Biochemist: The target is a cupredoxin domain-containing protein from Thalassomonas, with this sequence: MKTITALASLGLLLLSGLASAKQVEVSIYKKKFTPQQVVIAPGDTVIWRNKEKRQYHNVWFKQFSKEEPDIFFPGETFEQRFDKEGTYPYECGPHPKMTGTVIVKAG

The starting minibinder is: QRAERLRREAERQAERLRRRFRRFLENEVGLSRRRRRRLREGFDRNVARAQAMFEISLEVPDIEPDEAVTLEELLHGLRLLLRGFRRLARREAQ

A model of the two together, with the target as the first chain:
Amino acid sequence: MKTITALASLGLLLLSGLASAKQVEVSIYKKKFTPQQVVIAPGDTVIWRNKEKRQYHNVWFKQFSKEEPDIFFPGETFEQRFDKEGTYPYECGPHPKMTGTVIVKAG
Amino acid sequence: QRAERLRREAERQAERLRRRFRRFLENEVGLSRRRRRRLREGFDRNVARAQAMFEISLEVPDIEPDEAVTLEELLHGLRLLLRGFRRLARREAQ
């Protein structure tokens, strides 16, 4: 239940006539998630990119897991696909005042 | 004086975690010698990267607090690295 895995594959040849799932980037810099709030559709993926010089971070959705996720270093990313409508607040475990929100709703 | 004390504490903690992971790998029976070496080296590299960011934070004059890595942040990150690498090792041992 808690393990949401990105299943993006190269087999997108069949999506020519439909709205494609999109990827939205959240930048991590100076201990802030920018934008702090993103609105996406079911099936979209959010990519967090660590743009710090000297900080590691994680993206912790406590409603998904009571266990803090692994960190990622400057230049690295974390990805999460969202399939279900809802509001998904998150924080950085090492820096709990760093917060953000993913809102998933049908277009 | 304070920076030197913090640097020494960080080095002590990093060394303890490197030794702890090495012992963990030696006790994980399902790992080949090559896999043990790769896991150990990967862990050591990640610990070294985290320590370097902390040490730069002590060395840069007038560093902004948002750019600095504190000792607490370093130790938090090191614990997560250890947990993550233990899990990776167990998956590779299966």

Structural biologist: All structures and binding outcomes here are computed, and none has been checked by experiment.

Biochemist: What happens to binding with E to R at position 73, in the binder's third helix?

Structural biologist: It is predicted to fall sharply. The glutamate forms a salt bridge with target K31 and hydrogen bonds with Q55, H95 and Y56. With arginine, the binder docks differently, leaving R73 against target W60 and near the like-charged K62. Reversing the charge probably dismantles a polar anchor.

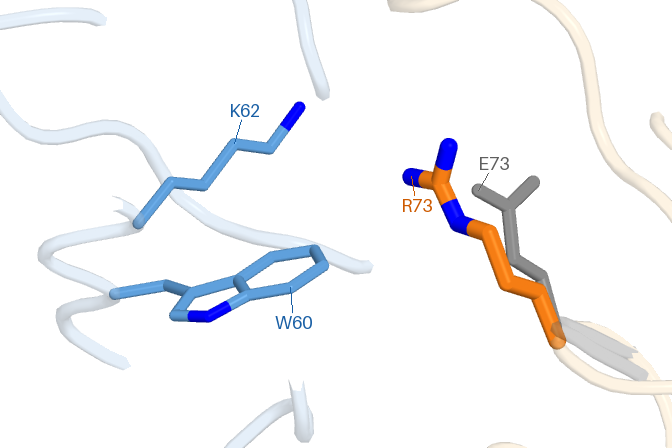
E to R at binder position 73 near target W60 and K62, with the old binder overlaid on the new pose (old side chain gray, new orange, target residues blue). Only one of the repeated predictions is pictured each time, with dashes for its possible hydrogen bonds; the text counts only contacts that most of the models share.

Biochemist: Is H to F at position 76, along the same helix, likely to make the binder stickier?

Structural biologist: No, likely much less sticky. Both rings rest against target E68 and P94, and phenylalanine also reaches G93, but it cannot make histidine's hydrogen bond to E68. That bond seems to matter more than extra surface.

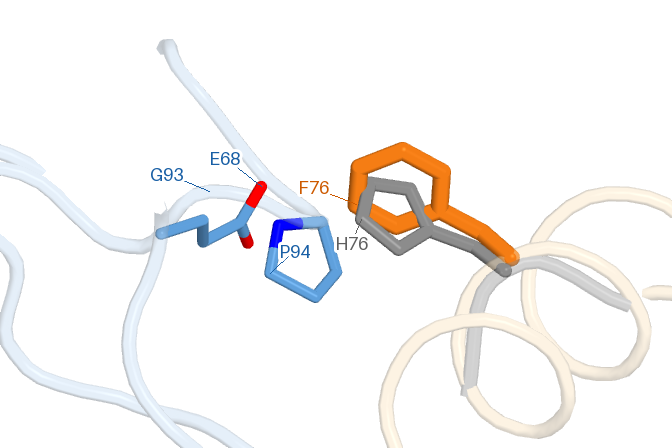
H to F at binder position 76, with target E68, G93 and P94.

Biochemist: Does A to K at position 50, in the second helix, sacrifice binding strength?

Structural biologist: Yes, predicted strength drops. Alanine touches target F73, and lysine extends to Y56 and I71 as well, but binder N46, R49 and M53 each lose a contact. An unpaired charge probably suits this hydrophobic patch poorly.

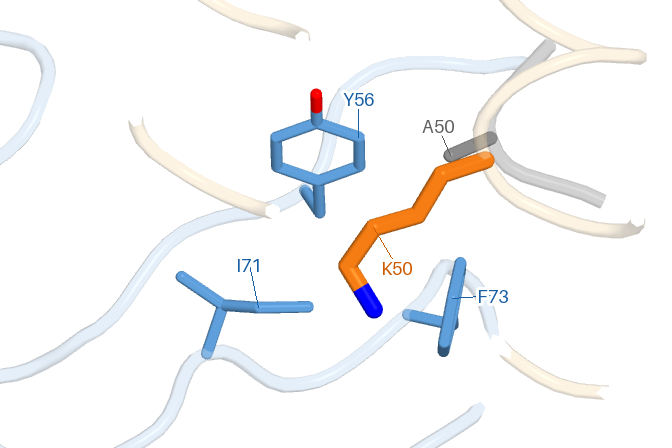
A to K at binder position 50, with target Y56, I71 and F73.

Biochemist: Would A to L at position 68, in the loop before the third helix, make a stronger or weaker candidate?

Structural biologist: Neither; it seems equivalent in the model. The backbone hydrogen bond to target Q55 stays and another forms to K31, while binder E73 loses its bond to Q55. This position appears to work through its backbone.

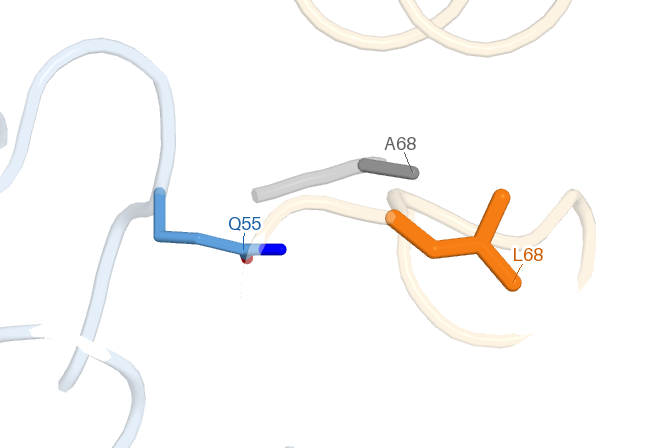
A to L at binder position 68, with target Q55.

Biochemist: How does binding respond to E to M at position 73?

Structural biologist: It likely goes down a long way. Methionine still touches target H95 and keeps the backbone hydrogen bond with Y56, but the K31 salt bridge and the bonds to Q55 and H95 vanish. With a neutral and a positive replacement both costly, the carboxylate itself looks important.

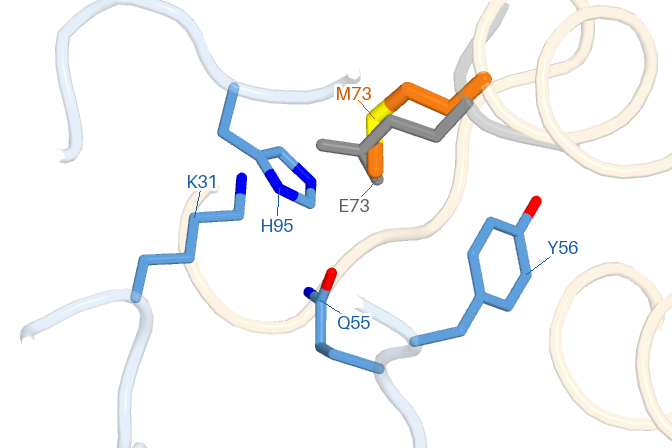
E to M at binder position 73, with target K31, Q55, Y56 and H95.

Biochemist: Should L to Y at position 80, in the third helix, make it stickier?

Structural biologist: No, the prediction is far less sticky. Leucine lies against target E68 and I71. Tyrosine adds contact with P94 and a hydrogen bond to E68, but binder H76 loses its hold on E68. The ring may be crowding out a useful neighbor.

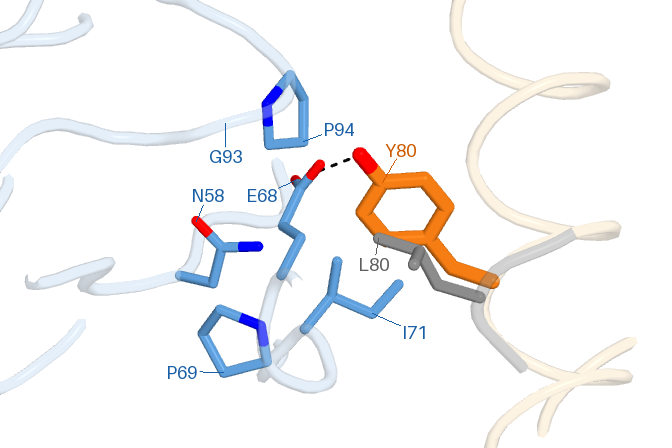
L to Y at binder position 80, with target N58, E68, P69, I71, G93 and P94.

Biochemist: Does L to W at position 80 cost any strength?

Structural biologist: Yes, a great deal, by prediction. The mutant has no reliable docked arrangement, so I cannot say what replaces leucine's contacts. As with tyrosine, a bulky ring may not fit.

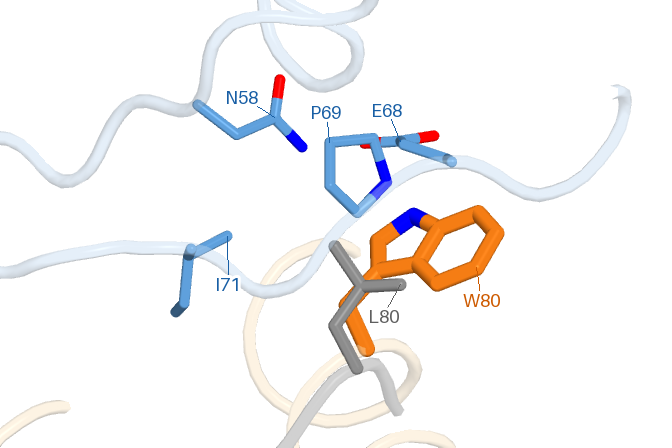
L to W at binder position 80, with target N58, E68, P69 and I71.

Biochemist: Is the candidate stronger or weaker with N to R at position 46, in the second helix?

Structural biologist: Stronger, the model suggests. Arginine keeps asparagine's contact with target F73 and adds a salt bridge to target E76, which its length and charge suit. This mutant becomes the current lead.

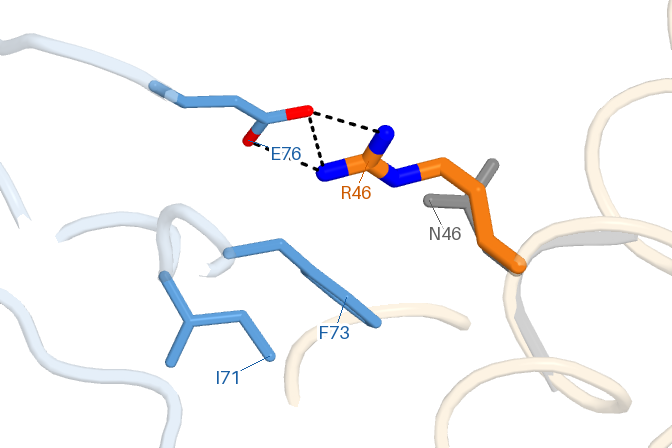
N to R at binder position 46, with target I71, F73 and E76.

Biochemist: On that lead, what does E to D at loop position 67 do to binding?

Structural biologist: It likely stays put. Glutamate pairs with target R54, whereas the shorter aspartate pairs with K30 and makes a backbone hydrogen bond with R54. Either acid finds a positive partner, and the lead keeps glutamate.

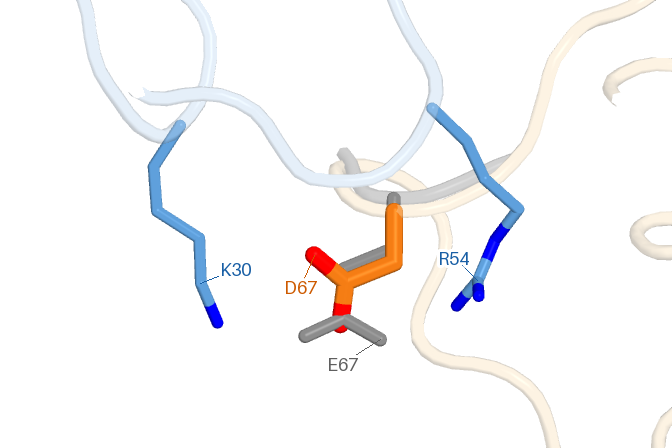
E to D at binder position 67, with target K30 and R54.

Biochemist: Is E to K at position 67 likely to be stickier?

Structural biologist: No, likely much less sticky. The salt bridge to target R54 disappears, and lysine only grazes Y29 and R54. This basic patch appears to want a negative charge.

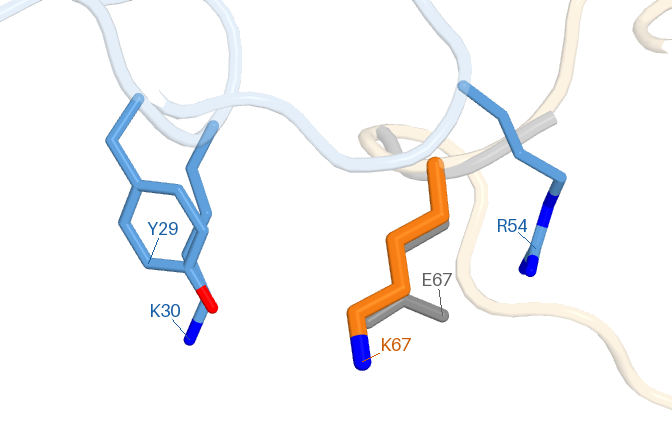
E to K at binder position 67, with target Y29, K30 and R54.

Biochemist: Does L to R at position 80 give up strength?

Structural biologist: No, predicted strength is preserved. Arginine retains the contacts with target E68 and I71 and hydrogen bonds to the E68 backbone, a bond that binder R83 loses. A flexible chain apparently fits where rigid rings struggle. With no net gain, leucine stays.

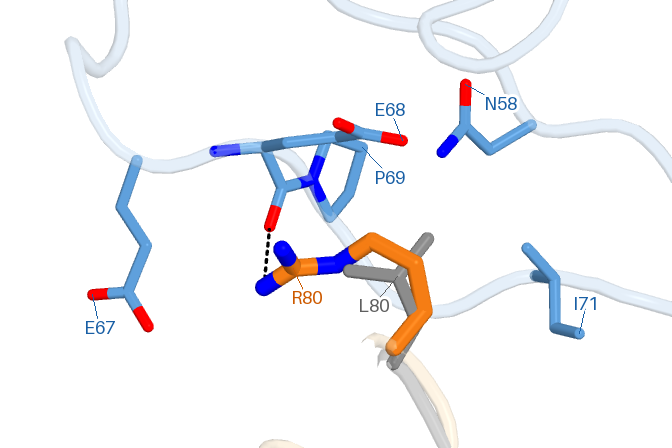
L to R at binder position 80, with target N58, E67, E68, P69 and I71.

Biochemist: Would R to H at position 46 give a stronger or weaker candidate?

Structural biologist: Weaker, it seems from the model. Histidine still touches target F73 but, shorter and mostly neutral, loses the salt bridge to E76. That supports the charge pair as the source of arginine's advantage.

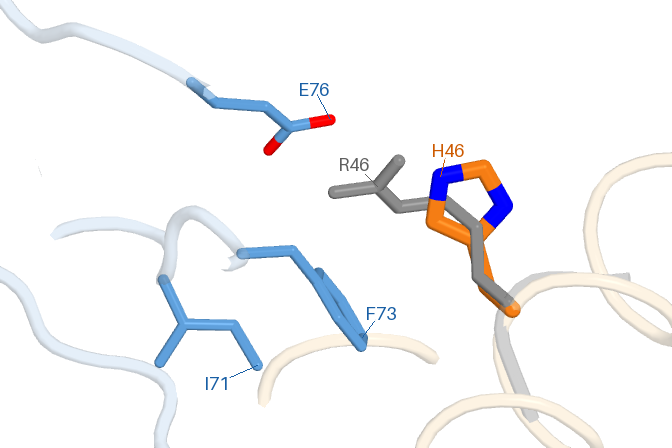
R to H at binder position 46, with target I71, F73 and E76.

Biochemist: What happens with H to F at position 76, now that the lead carries R46?

Structural biologist: Binding likely goes down. Phenylalanine again meets target E68, G93 and P94 without the hydrogen bond to E68. Gains elsewhere, including a salt bridge from binder R49 to target E76, evidently do not compensate.

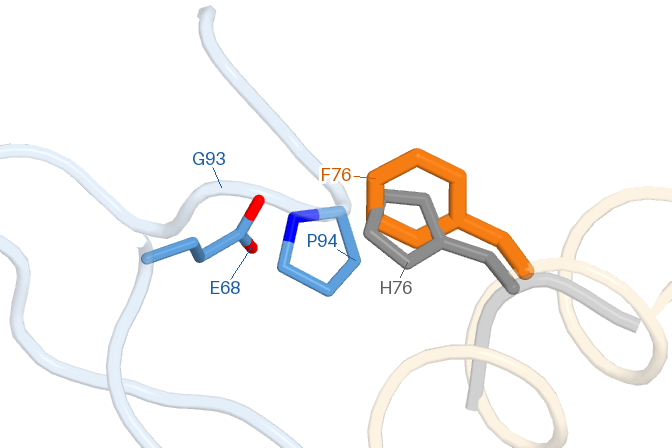
H to F at binder position 76 in the R46 design, with target E68, G93 and P94.

Biochemist: Is A to L at position 50 likely to add stickiness?

Structural biologist: Yes, it is likely stickier. Leucine spans target Y56 and F73, where alanine touches only F73. Other contacts shift too: binder I63 meets target R54, while binder L74 loses its backbone bond with Y56. Lysine also reaches these rings, so the benefit probably comes from filling the space without a charge. This is now the current lead, with R46 and L50.

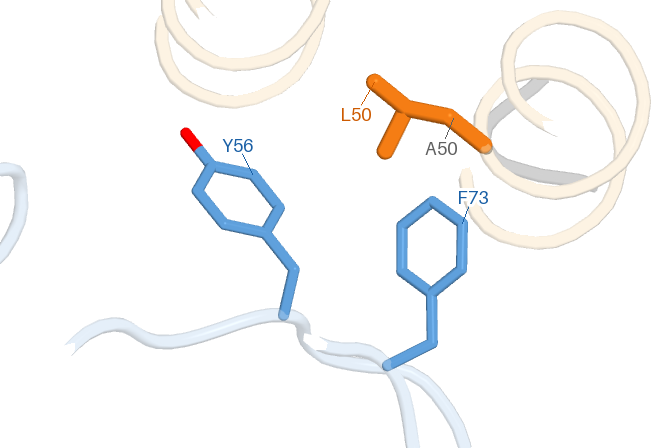
A to L at binder position 50, with target Y56 and F73.

Biochemist: Does L to K at position 81, in the third helix, sacrifice strength?

Structural biologist: Yes, strength is predicted to suffer. Lysine keeps leucine's contact with target I71, reaches F73 and forms a salt bridge with D70. However, binder R87 loses its own bridge to D70, and binder L80 leaves I71. The charge pair may simply be traded, at the expense of hydrophobic packing.

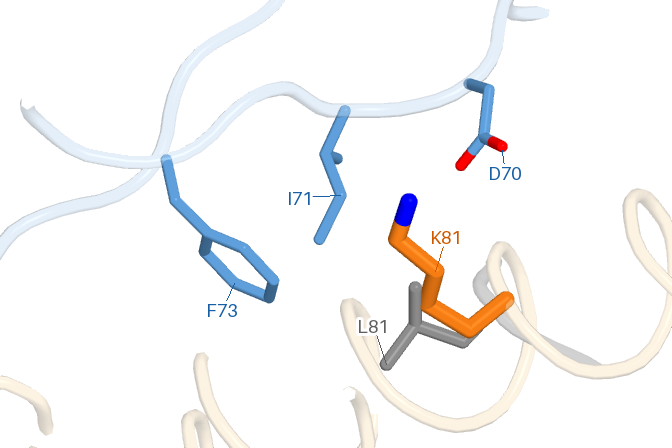
L to K at binder position 81, with target D70, I71 and F73.

Biochemist: Does M to W at position 53, in the second helix, make a stronger or weaker candidate?

Structural biologist: Neither; the predictions look equivalent. Tryptophan covers target R54, Q55, F73 and P74, as methionine does, and adds Y56. But binder E67 and I63 lose their hold on target R54, and binder R49 its bond to P74. Gains and losses seem to cancel, so methionine stays.

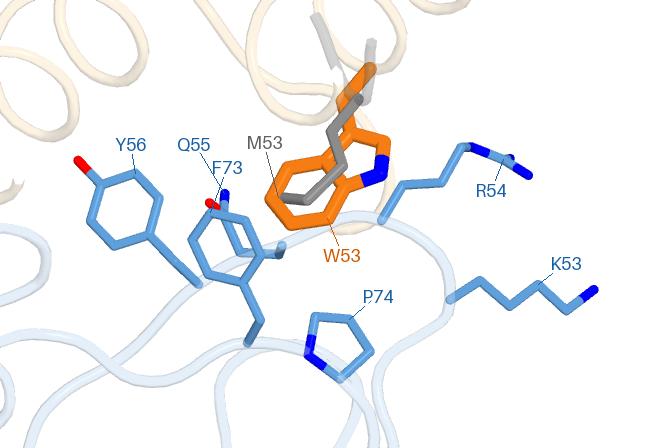
M to W at binder position 53, with target K53, R54, Q55, Y56, F73 and P74.

Biochemist: What happens to binding with Q to Y at position 13, in the first helix?

Structural biologist: It likely stays put. Neither side chain makes lasting contact with the target, and the lead is unchanged.

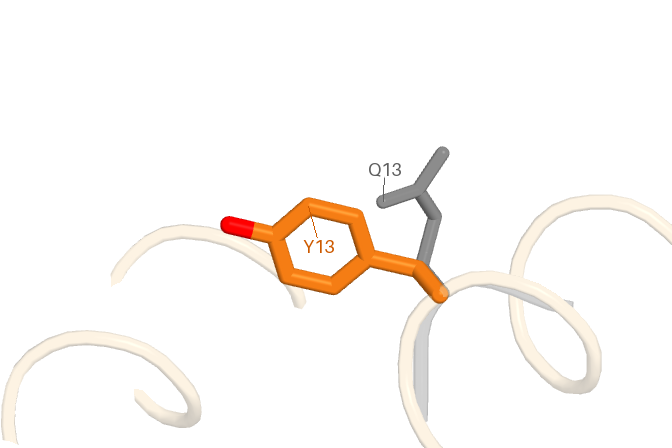
Q to Y at binder position 13, with no target residue close enough to draw.

Biochemist: Which design comes out best overall?

Structural biologist: The one with N to R at position 46 and A to L at position 50. It has a confidently modelled interface and is predicted to bind far better than the start. Its sequence is: QRAERLRREAERQAERLRRRFRRFLENEVGLSRRRRRRLREGFDRRVARLQAMFEISLEVPDIEPDEAVTLEELLHGLRLLLRGFRRLARREAQ

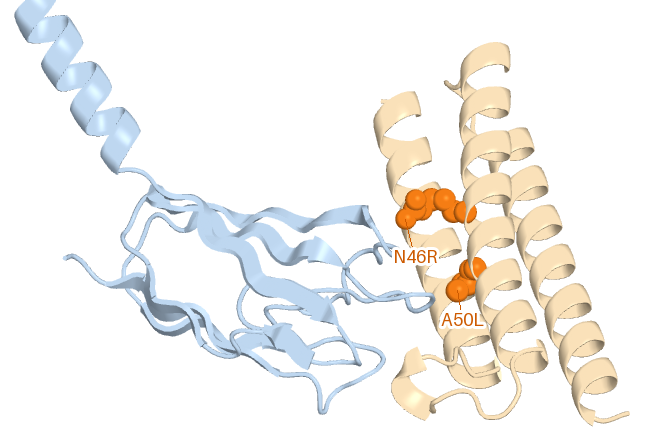
The final complex, with the target pale blue, the binder pale orange and side chains that differ from the start as orange spheres.

Biochemist: So what does this target want from a binder?

Structural biologist: The predictions favor a hydrophobic center with matched polar partners around it. On the binder, that means leucine at 50 against target Y56 and F73, methionine or tryptophan at 53, and leucine at 81 against target I71. Position 80 accepts leucine or arginine. Around these, they favor arginine at 46 for target E76, an acid at 67 for target R54 or K30, glutamate at 73 for target K31, Q55 and H95, and histidine at 76 for target E68.

They disfavor lysine at 50 or 81, bulky rings at 80, a positive charge at 67, and giving up the polar bonds at 73 or 76. Extra contacts appear to help little when they displace those a neighbor already makes.